Fitting a nanobody to the RuvB helicase

A tyrosine on a helix marks this site on RuvB, the ATP-dependent Holliday junction DNA helicase. Around it lie aliphatic side chains and several aspartates. Every structure and binding effect described here is computed, and none is measured.

The target sequence is MEQIDALGLDELDRAFLRTLVNVYDGGPAGIEAIAATLGEERDTLEDVVEPYLLQIGFVRRTKRGREVTKQACEHLGLKYPKKMDPALREHKSDAEQPELFEQDNQ

The starting nanobody is QVQLVESGGGSVQAGGSLRLSCAASGYTSSIARMAWFRQAPGKGDERVAVILPSTGGTNYADSVKGRFTISQDNAKNTVYLQMNSLKPEDTALYYCASIEVIELGNVKPNWGQGTQVTVSS

Predicted complex (target, then binder):
């Protein structure tokens, strides 16, 4: 039985997020690793799940893979991993490229 | 106001086909996801198919894989559900839903009122 929450997340969407948090400590993780952990086809995750989670701000992409966001953890009632806390991160001046795909559109 | 209007429902014999449409209007922000749901007598809601407008990616319930196809008209906020090889078990109220992205972390679901599909044996 599929359950849909207030944001339209289904069980696969939630499983993707829980995998990032519980198996990969918030990320980063590659899409193939996540697919293997879930027992799902990579194309389903790449075409349907991940793009949606990126658009709603529950997942972000980095050079090293996918990471969960604090909003996603708050929505699911999960603890945001300590390593993801921005207060513990150095300034990203040595990052190769900042994420430019995220836009604050009204 | 945001509106979702379904059409294309009706009665058909088993083995037949129908094509449903869901026209979305009144959005001021982007639509991240559109889906078709159905509610059969005596059963809960089932998500039949989903499409992401940004990628064209689709996913289907196991009960309809190979028989139903969701698609979209890129020029309009309209999605379709092509239903082939219909069975009496497909009899249900079919309705569409959309997820509008207001801003990152803030989305708004919208629901249509539905269109009845009846498949007779």

Numbering runs sequentially along each chain, without an antibody scheme. At the start, binder Ala32, Arg33, Leu52 and Ile99 surround that tyrosine, target Tyr52. All replacements are in the binder, and each candidate is built on the current lead.

What is the expected effect of Ile99Phe on binding? It is expected to enhance it. In CDR3, isoleucine touches target Tyr52, while the larger ring also reaches Leu7 and Gly8, probably covering this nonpolar patch better. Binder Leu104 and Gly105 shift their contacts to target Gln55. This candidate becomes the current lead.

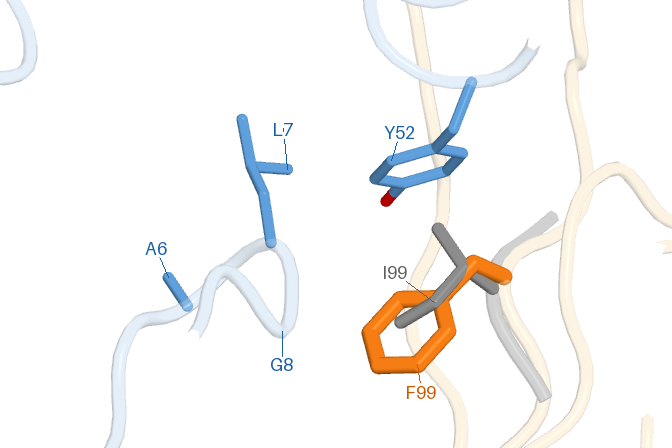
Ile99Phe, with the old side chain gray, the new one orange, and target Ala6, Leu7, Gly8 and Tyr52 blue. Here and below, any dashes link polar atoms that lie close in one sampled model; the text follows the consensus of the predictions, so the two can differ.

In the model, does Asn59Val tighten or loosen the complex? It loosens it. Either CDR2 side chain rests on target Val48, but binder Arg47 loses a salt bridge to target Asp13 and binder Leu104 leaves target Gln55. These losses may outweigh a new contact between binder Tyr95 and target Met1.

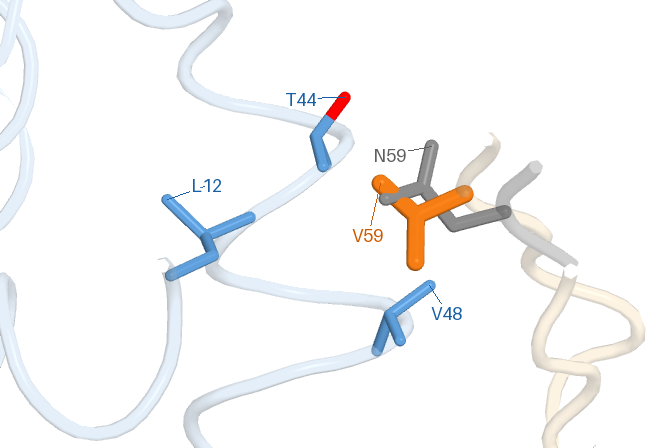
Asn59Val beside target Leu12, Thr44 and Val48.

Is Val107Phe a predicted improvement over the current lead? No, it is a step backward. The CDR3 valine sits against target Leu7 and Ile56. With phenylalanine the binder cannot be placed reliably, perhaps because the ring is too bulky.

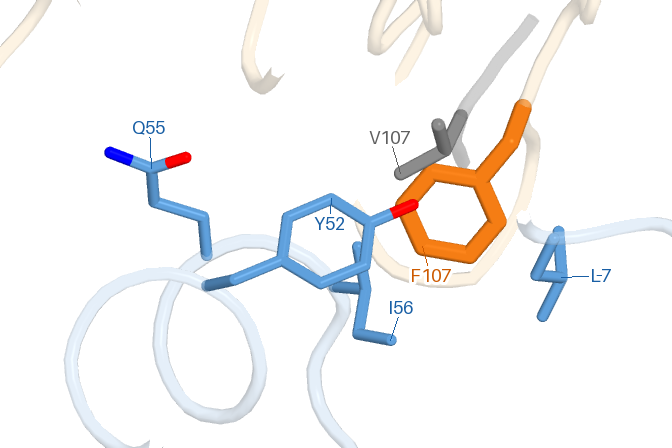
Val107Phe among target Leu7, Tyr52, Gln55 and Ile56.

Is a candidate with Thr55Val, Phe99Val and Gly105Ser predicted to bind more strongly? No, it appears to bind more weakly. Lacking a hydroxyl, binder Val55 loses the hydrogen bond to the backbone of target Asp47, while Val99 gives up target Leu7 and Gly8. Binder Ser105 moves a backbone hydrogen bond from target Gln55 to Ile56. The separate effects are unresolved.

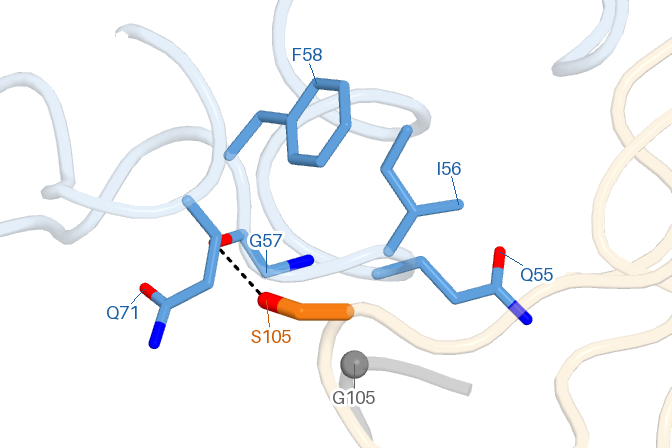
Gly105Ser near target Gln55, Ile56 and Gln71.

What should Ser54Thr do to binding? It is expected to have essentially no effect. The CDR2 serine only grazes target Gln55, and threonine finds no lasting contact, so serine stays.

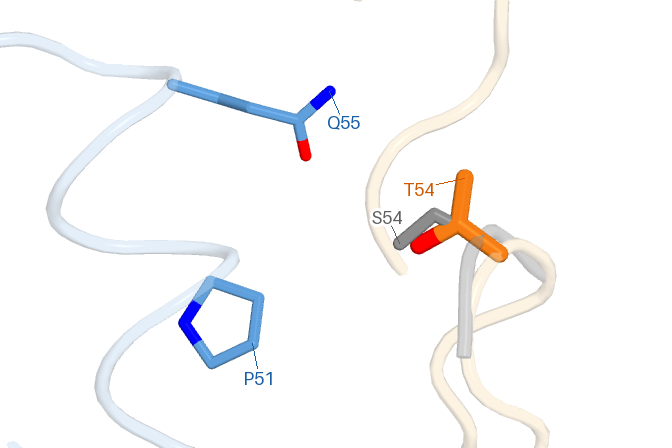
Ser54Thr with target Pro51 and Gln55.

Do Arg33Ala, Leu52Trp and Thr55Ser together tighten or loosen the modelled complex? They loosen it greatly, leaving no dependable arrangement. In CDR1, Arg33 forms a salt bridge with target Asp13 and a hydrogen bond to the Val48 backbone, and alanine's side chain can supply neither. Tryptophan may also crowd the interface, but no single replacement can be blamed.

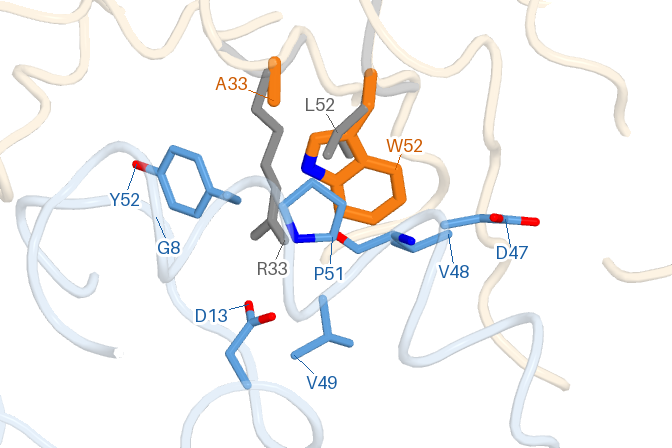
Leu52Trp and Arg33Ala laid onto the earlier design's pose, near target Asp13, Val48, Pro51 and Tyr52.

Does Arg33Phe improve on the current lead's predicted binding? No, it is a large step backward, and the binder's position becomes uncertain. A ring might still lie against target Tyr52, but it cannot pair with Asp13, which suggests that the charge matters.

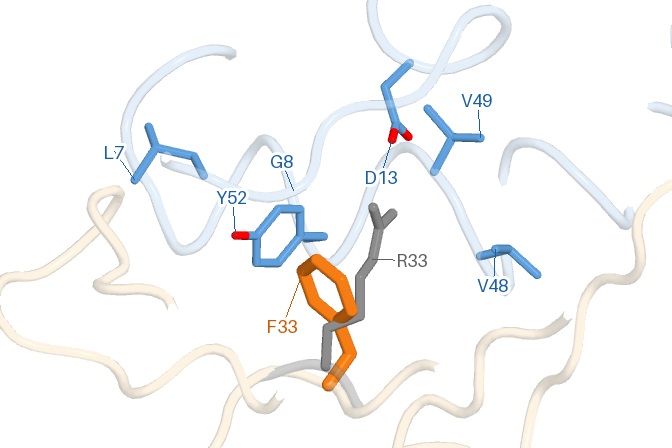
Arg33Phe laid onto the earlier design's pose, near target Asp13, Val48 and Tyr52.

Is Arg33Lys predicted to bind more strongly? Yes, it appears to. Lysine keeps the salt bridge to target Asp13 and the contact with Tyr52, but hydrogen bonds to the backbone of Gly8 instead of Val48. Its smaller charged tip may fit better. Elsewhere, binder Leu104 and Gly105 return to target Gly57 and Ile56, and binder Arg47 lets go of Asp13. Lys33 joins the current lead.

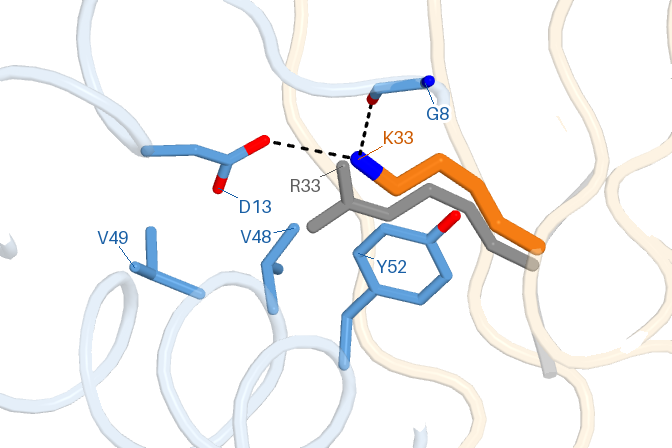
Arg33Lys among target Gly8, Asp13, Val48 and Tyr52.

What effect is expected from Leu104Pro? Binding should hardly change. The CDR3 leucine leans on target Gly57, whereas proline only skims that region, so the contact seems dispensable. Leucine is retained.

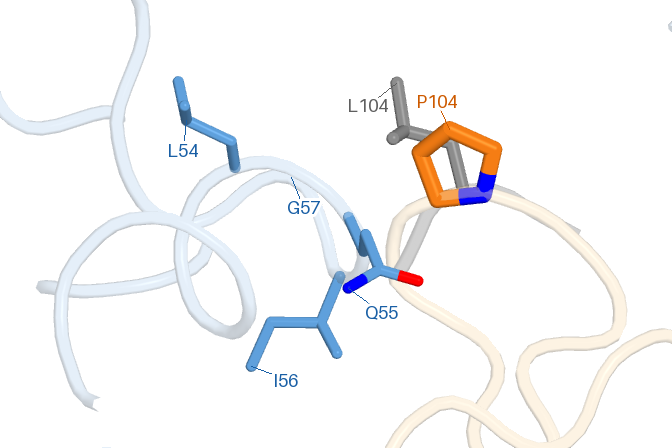
Leu104Pro beside target Leu54, Gln55, Ile56 and Gly57.

Is the modelled complex tighter or looser with Thr55Ile, Gly57Leu and Thr58Ser? It is much looser, with no trustworthy placement. Isoleucine cannot make threonine's hydrogen bond, and leucine adds bulk where binder Gly57 lies close to target Asp47 and Val48. Either could disturb CDR2.

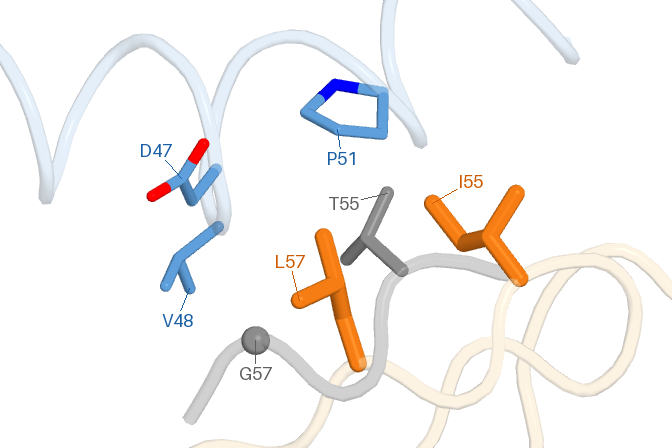
Thr55Ile and Gly57Leu with target Asp47, Val48 and Pro51.

Is Thr58Ser alone a predicted improvement? No, it is on par and is not adopted here. Both side chains merely brush target Val48, which points to the other two replacements as the source of the previous loss.

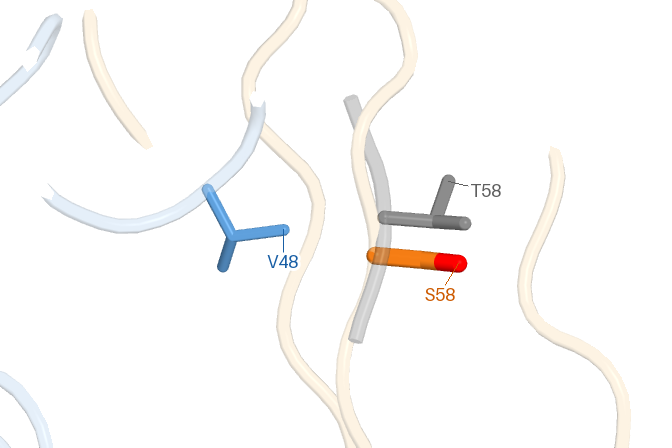
Thr58Ser next to target Val48.

Are Lys33Trp, Gly57Ile and Asn59Ser together predicted to strengthen binding? No, it appears far weaker, and the model settles on no clear complex. Losing the charge that pairs with target Asp13 is a plausible cause, though the CDR2 replacements may contribute.

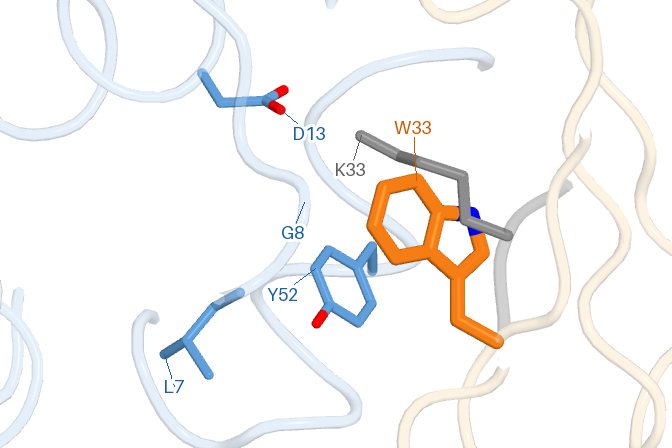
Lys33Trp among target Leu7, Gly8, Asp13 and Tyr52.

What is the expected effect of Ala32Met, Gly57Tyr and Pro109Gln? They are expected to diminish binding sharply. Binder Ala32 sits against target Tyr52 and Gln55, and both it and binder Gly57 give way to much larger residues. Crowding is possible, but there is no reliable structure to confirm it.

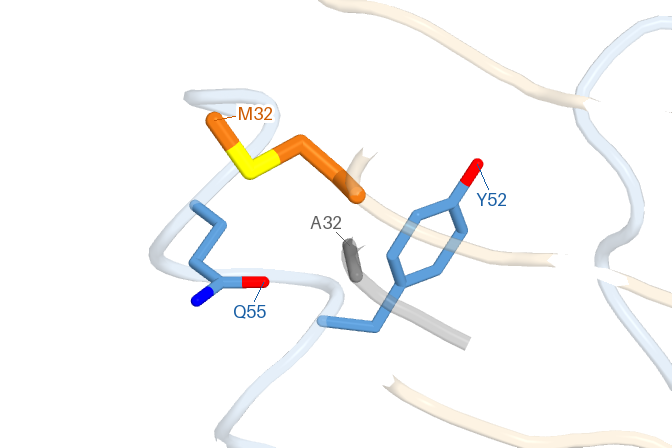
Ala32Met beside target Tyr52 and Gln55.

In the model, does Gly105Gln tighten or loosen the complex? It does neither. Glutamine keeps the backbone hydrogen bond with target Ile56, adds hydrogen bonds to the backbones of target Ile56 and Gly57, and touches Phe58 and Gln71. These contacts do not explain the lack of gain, and glycine stays.

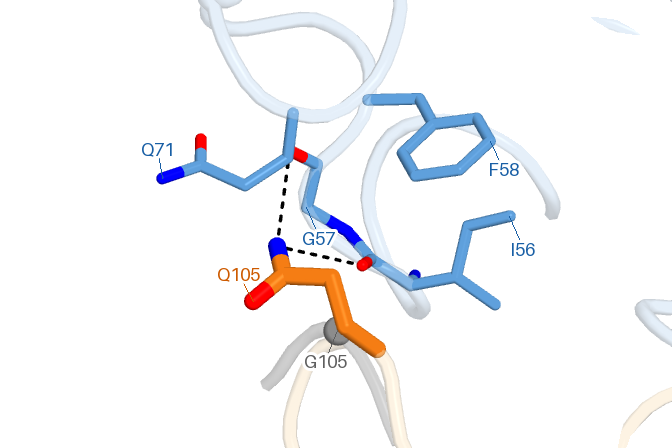
Gly105Gln with target Ile56, Gly57, Phe58 and Gln71.

Do Ala32Thr, Val107Trp and Pro109Trp improve on the current lead? No, they are predicted to be a large step backward, with the binder's placement unresolved. Tryptophan may overfill the space by target Leu7 and Ile56, as suspected for Phe107, although its effect is not isolated.

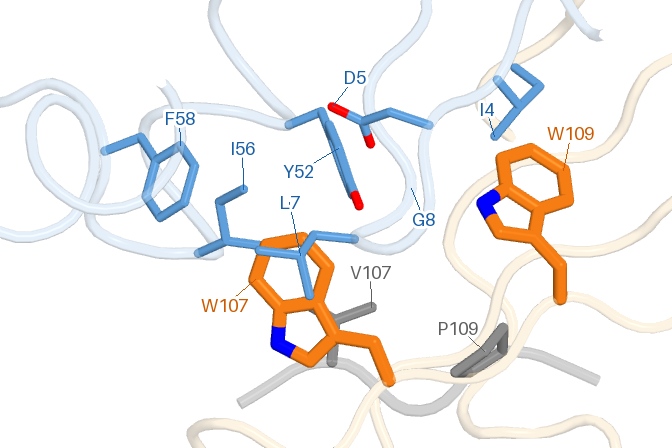
Val107Trp and Pro109Trp near target Ile4, Leu7, Tyr52 and Ile56.

Is Leu52Tyr predicted to bind more strongly? No, it appears to bind far more weakly. The CDR2 leucine nestles against target Val48, Pro51 and Tyr52. The candidate has no convincing docked position, suggesting that a longer, rigid side chain with a polar tip suits this patch poorly.

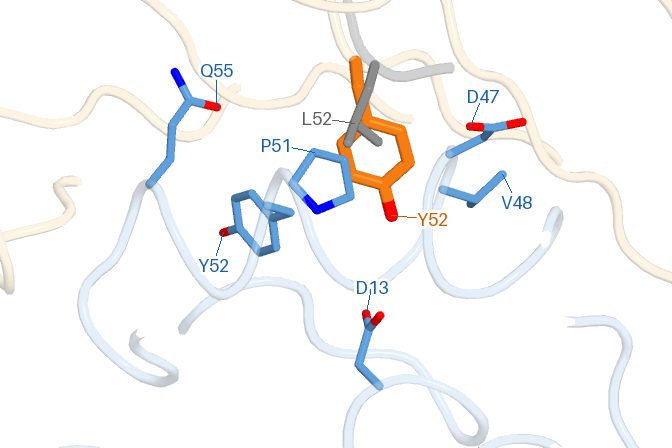
Binder Leu52Tyr facing target Val48, Pro51 and Tyr52.

What should Ala35Leu, Thr58Ser and Val107Pro do to binding? They are expected to enhance it. In CDR1, Leu35 reaches target Ile4, where alanine has no steady contact. Binder Pro107 keeps target Leu7 and Ile56 and adds Tyr52, while binder Leu104 gains Ile56. Since Thr58Ser alone is neutral, the added nonpolar contact probably helps, though the credit cannot be divided. All three enter the current lead.

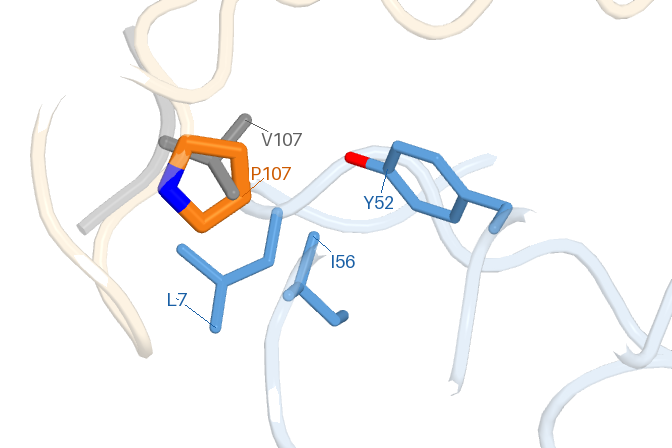
Val107Pro among target Leu7, Tyr52 and Ile56.

Does Pro109Val tighten or loosen the modelled complex? It leaves it about the same. The CDR3 proline scarcely meets target Ala6, and valine makes no consistent contact, so proline remains.

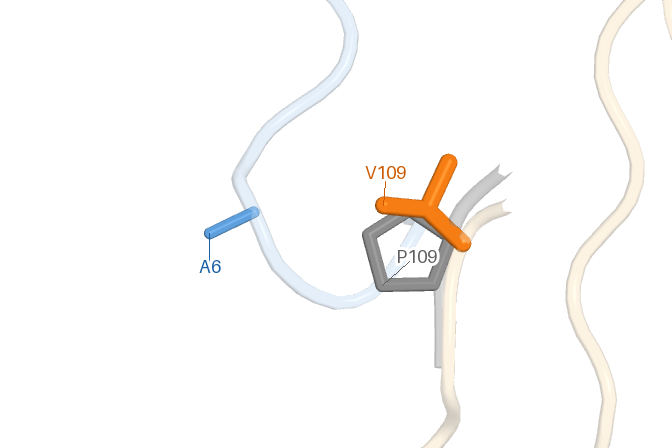
Pro109Val beside target Ala6.

The best design carries Arg33Lys, Ala35Leu, Thr58Ser, Ile99Phe and Val107Pro. It is predicted to bind far better than the start, with a confidently modelled interface.

Its sequence is QVQLVESGGGSVQAGGSLRLSCAASGYTSSIAKMLWFRQAPGKGDERVAVILPSTGGSNYADSVKGRFTISQDNAKNTVYLQMNSLKPEDTALYYCASFEVIELGNPKPNWGQGTQVTVSS

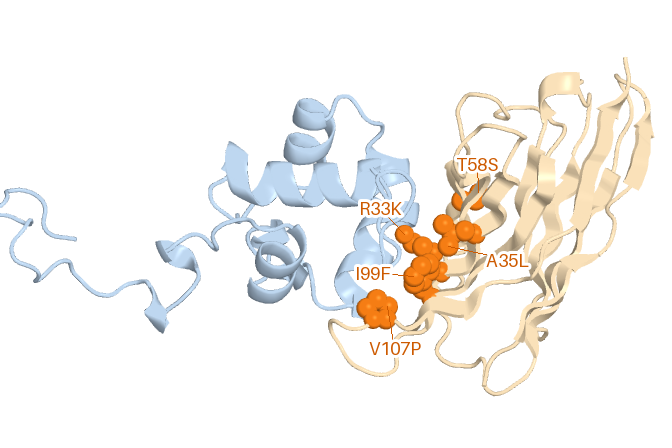
The final complex, with the target pale blue, the binder pale orange and side chains that differ from the start as orange spheres.

The predictions favor a binder that encloses target Tyr52 and answers the nearby aspartates with positive charge. Binder position 33 does best with lysine facing target Asp13, while framework Arg47 pairs with target Asp10. Binder position 99 favors phenylalanine across target Ile4, Leu7, Gly8 and Tyr52, and position 52 favors leucine over tyrosine. Binder Leu35 and Pro107, favored as part of one combination, extend the nonpolar contact. Binder Thr55 and Gly105 supply hydrogen bonds to the target backbone.

The predictions argue against aromatic residues at binder positions 33, 52 and 107. Less certainly, because the evidence comes from combined replacements, they also favor keeping binder positions 32 and 57 small and retaining Thr55. The single replacements at binder positions 54, 58, 104, 105 and 109 bring no predicted gain, even where they add contacts.